# Designing a minibinder for a Chitinophagaceae PAS domain S-box protein

The target is a PAS domain S-box protein from a Chitinophagaceae bacterium.

Target sequence: MFTNTGHLVSLFENATEGIVITNRQGMIIMVNPAAARMFGYDAIDLAGKQLEVLIPDRYHHHHHELREGFYKQPSNRSMGQNRDLYGRKKDGSDLAVEVSLSHYRFDEELFVIAFIIDITRRKEIEANMVKQQKNWKKSAARSAASMQNWKPRWRKEP

Starting binder: SKSPMEMASEVIQYMADYIKEKKKSGSLNEEKLEKKGEEALEDLAEKLEKAKSNGNDLSPSEILKALIIVVLMGKIMIKKAMKEAKEEKQ

In silico complex, binder last:
Amino acid sequence: MFTNTGHLVSLFENATEGIVITNRQGMIIMVNPAAARMFGYDAIDLAGKQLEVLIPDRYHHHHHELREGFYKQPSNRSMGQNRDLYGRKKDGSDLAVEVSLSHYRFDEELFVIAFIIDITRRKEIEANMVKQQKNWKKSAARSAASMQNWKPRWRKEP
Amino acid sequence: SKSPMEMASEVIQYMADYIKEKKKSGSLNEEKLEKKGEEALEDLAEKLEKAKSNGNDLSPSEILKALIIVVLMGKIMIKKAMKEAKEEKQ
Repeated sequence: MFTNTGHLVSLFENATEGIVITNRQGMIIMVNPAAARMFGYDAIDLAGKQLEVLIPDRYHHHHHELREGFYKQPSNRSMGQNRDLYGRKKDGSDLAVEVSLSHYRFDEELFVIAFIIDITRRKEIEANMVKQQKNWKKSAARSAASMQNWKPRWRKEP
Repeated sequence: SKSPMEMASEVIQYMADYIKEKKKSGSLNEEKLEKKGEEALEDLAEKLEKAKSNGNDLSPSEILKALIIVVLMGKIMIKKAMKEAKEEKQ
């Protein structure tokens, strides 16, 4: 009876993206293991909590307003691609993320499903590349300046 | 052409309409709803396979998300409908 469904529930459990399902009130209904792991929670501890536990305090006012606007006129969207977007881990630290939102209505209730990508590694790689580029520019400038001031040894005689 | 997420939304709506009709007619049965949910998932898989065979370039990531969403929304809708049916008996 549930054999094929059980295999696909395993896809939710084993997905590498975080999956968080909330209701209209912003209460977390379900999370997969990837979401719990990336935010540093046990999954059972997240069910029933407000989504704002995953949002840095500095963003709560802005996020709350955006969420309320979404509930009035829902649309599927992606966030975090053009502007830094952060979640809050259980230990209080930032988690750099990209988020895709989908919504579904059933029996006059609105459900929102978030697919969450942890982009910490990508941002680390980007930061290292920018640092290496700056170091190359500094090295090139110092080398060019040294060559402009260079004198042949035979000209150093008094 | 329809994306996997659009196909998933159509399947979810079909399931929602089915549940509404069974609730209205008083024939709500959890086992039958779960079987219907499995059929809805198979319908999505079939639509995705047909779209692939027609030459559509479907993202594997979107295919996976579509399947996951149908399973999860199906479970949510069945659970909600059965809870409401129990409360109406009281």

Nothing here is measured in a lab: both the structures and the effect of each mutation are computed.

## Helix 3 and the target's Leu11

Asparagine in place of the binder's Leu64 gives far stronger predicted binding than the starting design. Leu64, on helix 3, rests against the target's Leu11, which the polar asparagine only grazes. The binder's Leu67 takes up that contact, while Ile68 gains the target's Phe115, so the helix may be seating itself better. This variant becomes the reference.

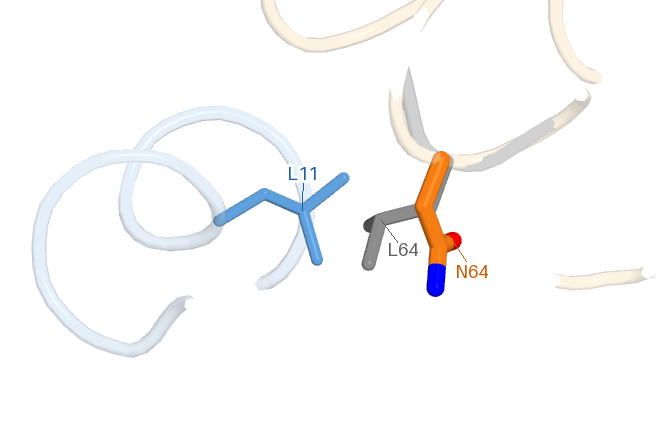
Asparagine in place of Leu64 beside the target's Leu11, with the old side chain gray, the new one orange and target residues blue. The close-ups each come from a single predicted structure, whose polar contacts are dashed; a bond that most other predictions lack is treated as absent in the text.

Aspartate in place of Glu42, leucine in place of Asn64 and isoleucine in place of Val71 make the binder far less sticky in the model. Position 42 loses the target's Thr5, Leu64 returns to Leu11, and position 71 shifts from Val9 to Leu8 and Leu11. Undoing the earlier mutation is a plausible cause, though the other two may contribute. The reference stays.

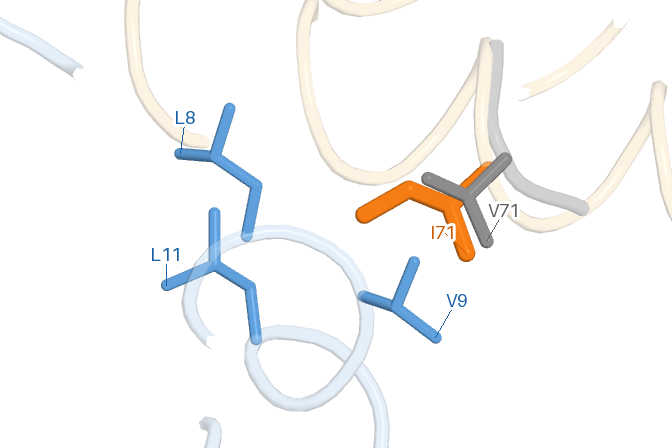
Isoleucine in place of Val71, with the target's Leu8, Val9 and Leu11.

## The target's Glu17 and aromatic strands

With arginine in place of Ser61, the binder is predicted to perform like the reference. Serine scarcely reaches the target's Glu17, whereas arginine forms a salt bridge with it. But the binder's Lys65 loses its own bridge to Glu17, so one charge pair seems simply to replace another.

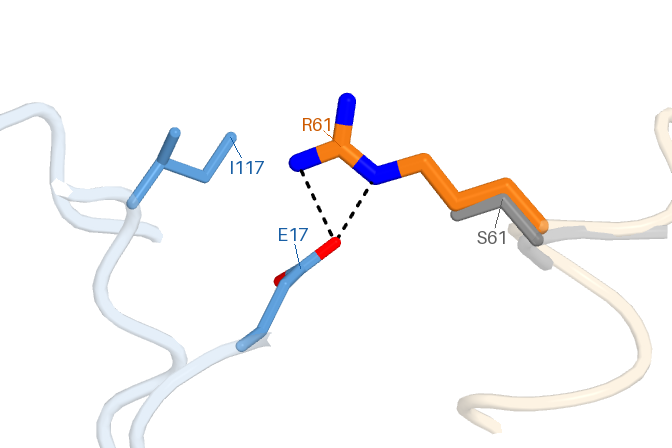
Arginine in place of Ser61, with the target's Glu17 and Ile117.

Given leucine in place of Lys20, the binder is expected to bind as before. This helix 1 position goes from no lasting contact to lying against the target's Phe106 and Asp107. Losses elsewhere, including binder Leu72 against target Ile113, may offset that.

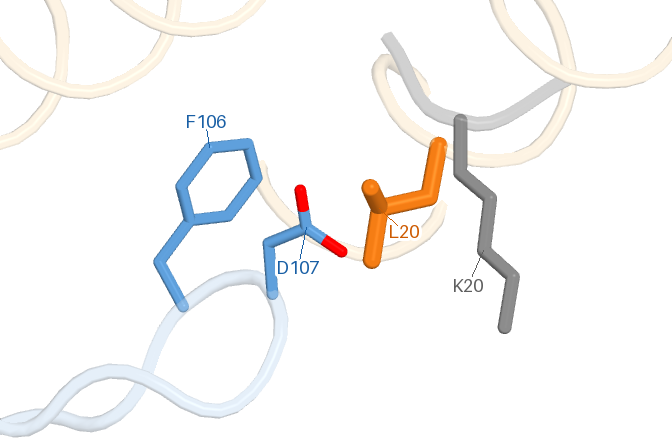
Leucine in place of Lys20, with the target's Phe106 and Asp107.

Histidine in place of Met73 is far weaker than the reference in prediction. Methionine nestles among the target's Tyr104, Phe111 and Ile113; with histidine, the model finds no convincing way to dock the binder. A rigid, polar ring probably fits poorly where a flexible, greasy chain sat. The reference keeps Met73.

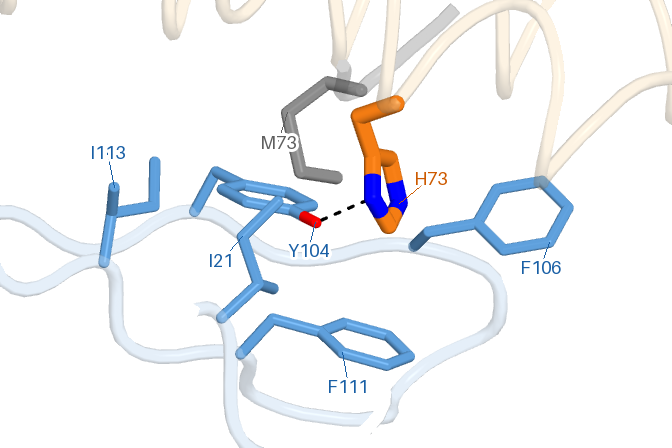
Histidine in place of Met73, with the target's Tyr104, Phe111 and Ile113.

## Helices 1 and 2

Alanine in place of Glu38, glycine in place of Leu41 and arginine in place of Glu46 leave the binder's modelled stickiness unchanged. On helix 2, Ala38 picks up the target's Asn4 and Thr5, Gly41 nearly lets go of Leu8, and position 46 stays out of contact. The binder's Leu67 and Val71 now meet Leu8, perhaps compensating.

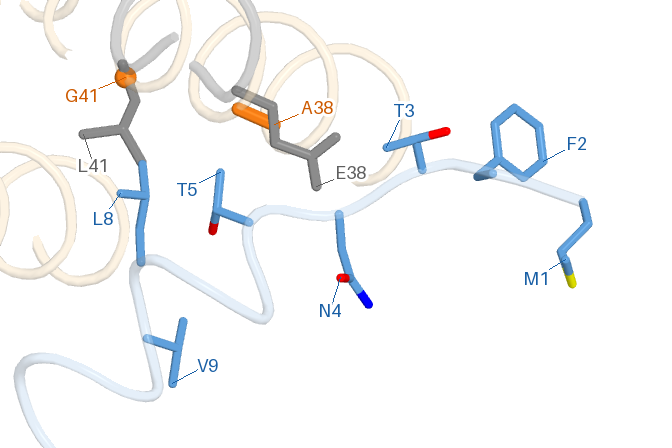
Alanine in place of Glu38 and glycine in place of Leu41, with the target's Asn4, Thr5 and Leu8.

With isoleucine in place of Met5, the binder matches the reference in prediction. Methionine brushes the target's Ser102 and Tyr104, and isoleucine brushes Asn76 and Tyr104. Such glancing contacts probably contribute little.

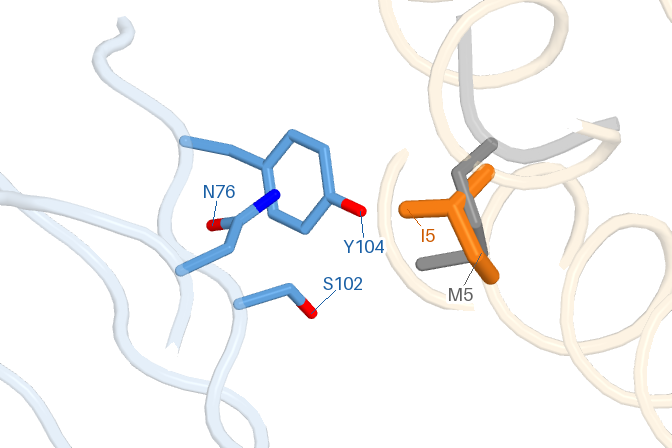
Isoleucine in place of Met5, with the target's Asn76, Ser102 and Tyr104.

## The hydrophobic center

With glutamine in place of both Ile19 and Leu67, and isoleucine in place of Leu72, the binder is expected to bind less readily. Position 19 still just skims the target's Phe106, position 67 moves from Leu11 to Leu8, and Ile72 adds Ile21. Meanwhile, the binder's Met73 loses the target's Phe111, and Lys65 loses its salt bridge. Disturbed packing is a likely cause, but no single mutation can be blamed, and none is kept.

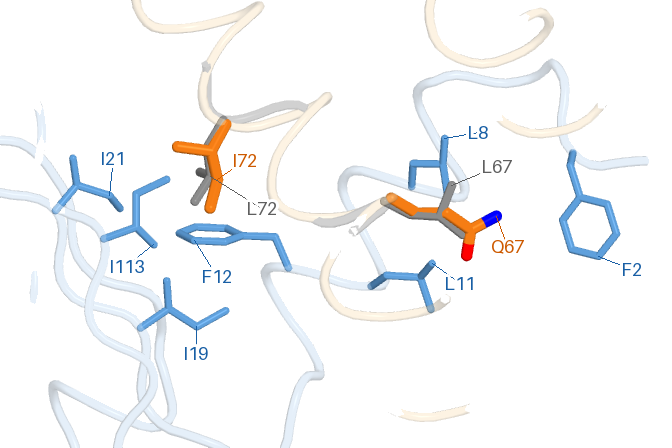
Isoleucine in place of Leu72 and glutamine in place of Leu67, with the target's Leu8, Leu11, Phe12, Ile21 and Ile113.

Valine in place of Ile76 is predicted to bind more strongly than the reference. One carbon smaller, valine keeps the target's Phe111 but releases Ile21, which the binder's Leu72 now reaches. Trimming the side chain may let helix 3 settle more comfortably. This is the new reference.

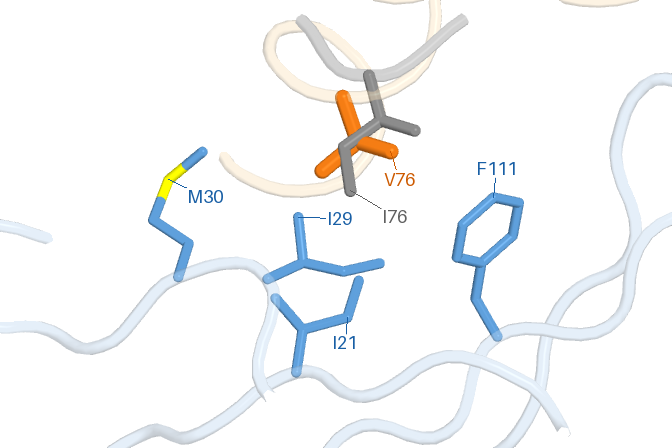
Valine in place of Ile76, with the target's Ile21 and Phe111.

## The periphery

Tyrosine in place of Glu42 makes the binder no more or less sticky in the model. A hydrogen bond to the target's Thr5 gives way to packing against the same residue, apparently an even trade.

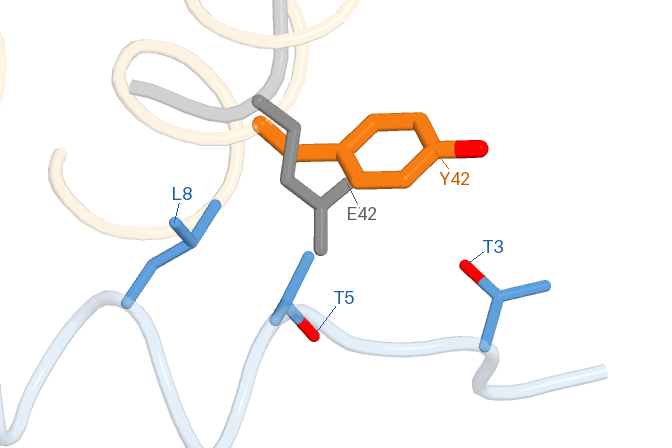
Tyrosine in place of Glu42, with the target's Thr3, Thr5 and Leu8.

With leucine in place of Met7, predicted performance is level with the reference. Neither side chain makes a lasting contact with the target from this spot on helix 1.

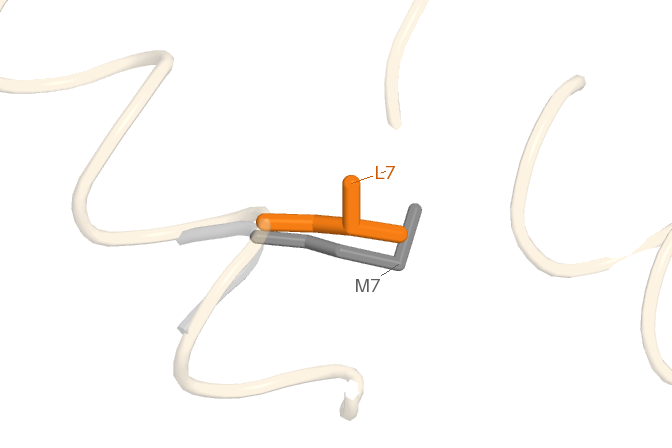
Leucine in place of Met7, with no target residue near enough to draw.

## Helix 3 along the target's strands

Given arginine in place of Lys65, the binder is expected to bind much as before. In the current reference, lysine only lies against the target's Phe115. Arginine keeps that contact and adds a salt bridge to Glu17 and a hydrogen bond to Ser100. Competition from water may explain why these earn nothing, and the reference stays.

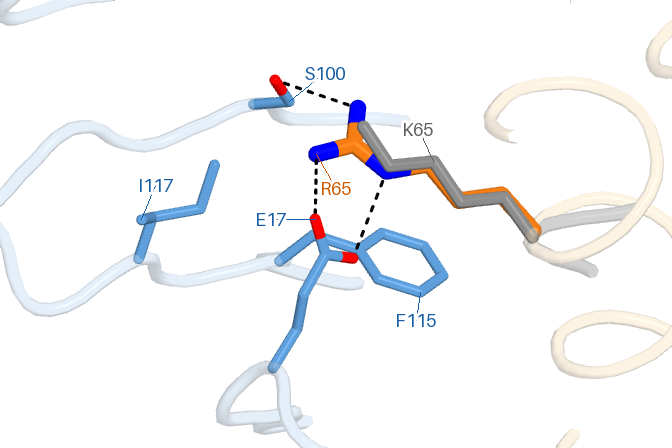
Arginine in place of Lys65, with the target's Glu17, Ser100 and Phe115.

Arginine in place of Lys65, serine in place of Ile69 and tyrosine in place of Val71 together give stronger predicted binding than the reference. Arg65 makes the same bonds as before. Ser69 gives up the target's Ile113 and Phe115 but hydrogen-bonds to Tyr104, while the larger Tyr71 reaches Phe12 as well as Val9. Since arginine alone is neutral, the gain probably involves serine, tyrosine or their combination with it. All three enter the reference.

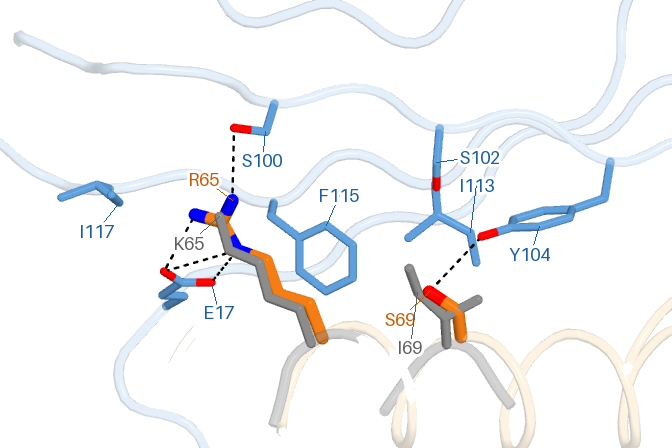
Serine in place of Ile69 and arginine in place of Lys65, with the target's Glu17, Ser100, Tyr104 and Phe115.

Arginine in place of Ala16 leaves modelled stickiness where it was. Both residues lean on the target's Phe106 from helix 1, suggesting room for either a short or a long side chain.

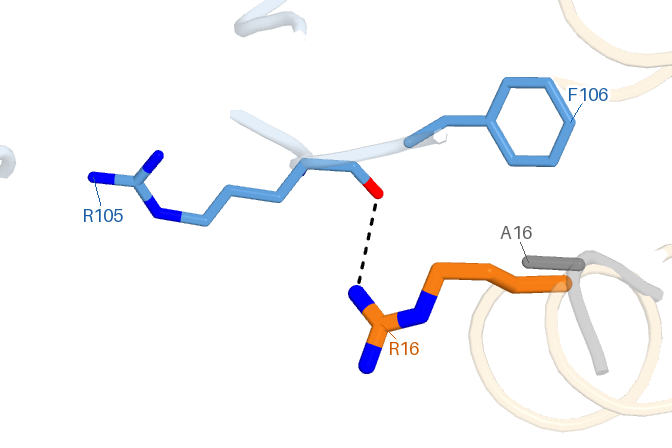
Arginine in place of Ala16, with the target's Arg105 and Phe106.

With glutamate in place of Ile12, threonine in place of Tyr71 and phenylalanine in place of Leu72, the binder falls far short of the reference in prediction. Glu12 brings a charge against the target's Tyr104, Thr71 loses Val9 and Phe12, and Phe72 keeps Phe12 and Met30 but loses Ile113. Each could weaken the hydrophobic fit, and their effects cannot be separated. The reference stands.

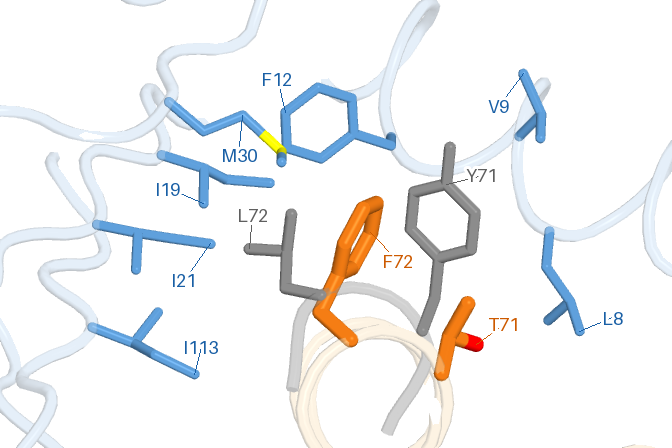
Phenylalanine in place of Leu72 and threonine in place of Tyr71, with the target's Val9, Phe12, Met30 and Ile113.

## Around the target's Thr5 and Leu8

With arginine in place of Lys20, tyrosine in place of Glu38 and valine in place of Leu41, the binder is expected to bind as readily as before. Arg20 loosens contact with the target's Phe106, Tyr38 adds Leu8 to Thr5, and Val41 still meets Leu8. These edge positions appear forgiving.

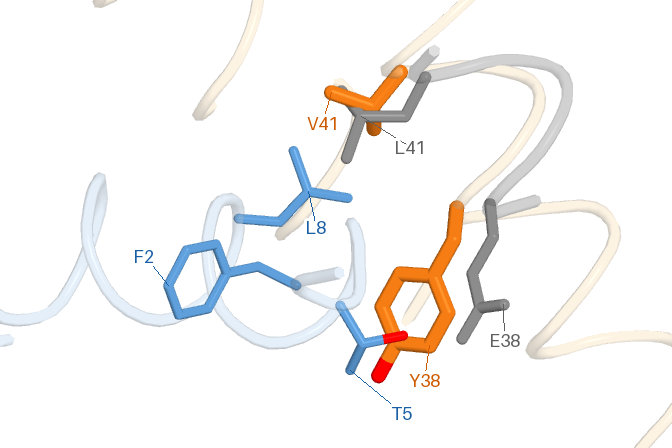
Tyrosine in place of Glu38 and valine in place of Leu41, with the target's Phe2, Thr5 and Leu8.

Phenylalanine in place of Leu41 is equivalent to the reference in prediction. The ring extends from the target's Leu8 to Leu11, while binder Glu38 loses Thr5. Size here seems to matter little.

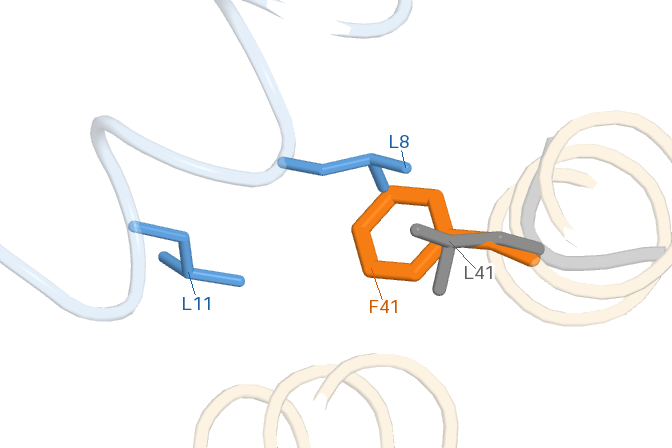
Phenylalanine in place of Leu41, with the target's Leu8 and Leu11.

Lysine in place of Glu38 leaves the binder about as sticky in the model. Contact with the target's Thr5 fades to a light touch, and the reversed charge has no apparent cost beside this uncharged residue.

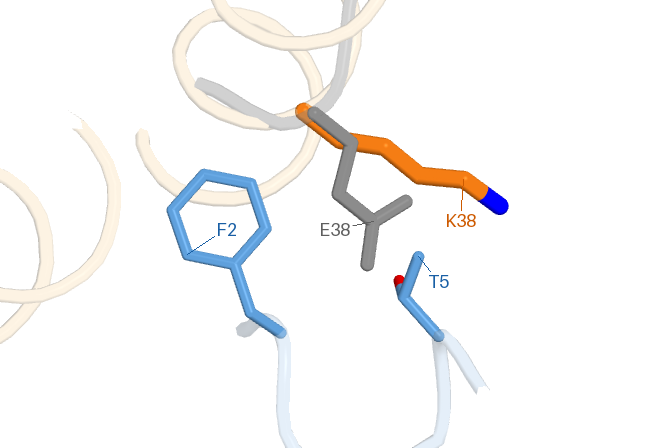
Lysine in place of Glu38, with the target's Phe2 and Thr5.

## What the target wants

The best design carries Asn64, Arg65, Ser69, Tyr71 and Val76, and is predicted to bind far better than the start.

Final binder: SKSPMEMASEVIQYMADYIKEKKKSGSLNEEKLEKKGEEALEDLAEKLEKAKSNGNDLSPSEINRALISVYLMGKVMIKKAMKEAKEEKQ

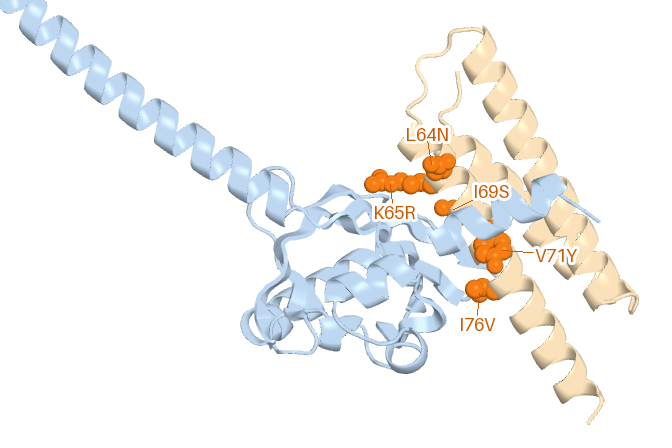
The final complex, with the target pale blue, the binder pale orange and side chains that differ from the start as orange spheres.

The predictions favor a binder whose helix 3 carries the interface. Its hydrophobic Leu67, Ile68, Leu72 and Met73 cover the target's Leu11, Phe12, Tyr104, Phe111, Ile113 and Phe115. Less bulk helps at two binder positions: polar asparagine at 64 and compact valine at 76. Also favored, as a set, are arginine at 65 facing the target's Glu17, a small hydrogen-bonding residue at 69 beside Tyr104, and an aromatic at 71 over Val9 and Phe12.

The predictions argue against histidine at binder position 73 and leucine at 64. Replacing Leu72, or putting polar residues at 12 and 67, looks risky, though these appear only in combinations. Added salt bridges to the target's Glu17 bring no predicted gain alone, and neither do the mutations tried on helices 1 and 2.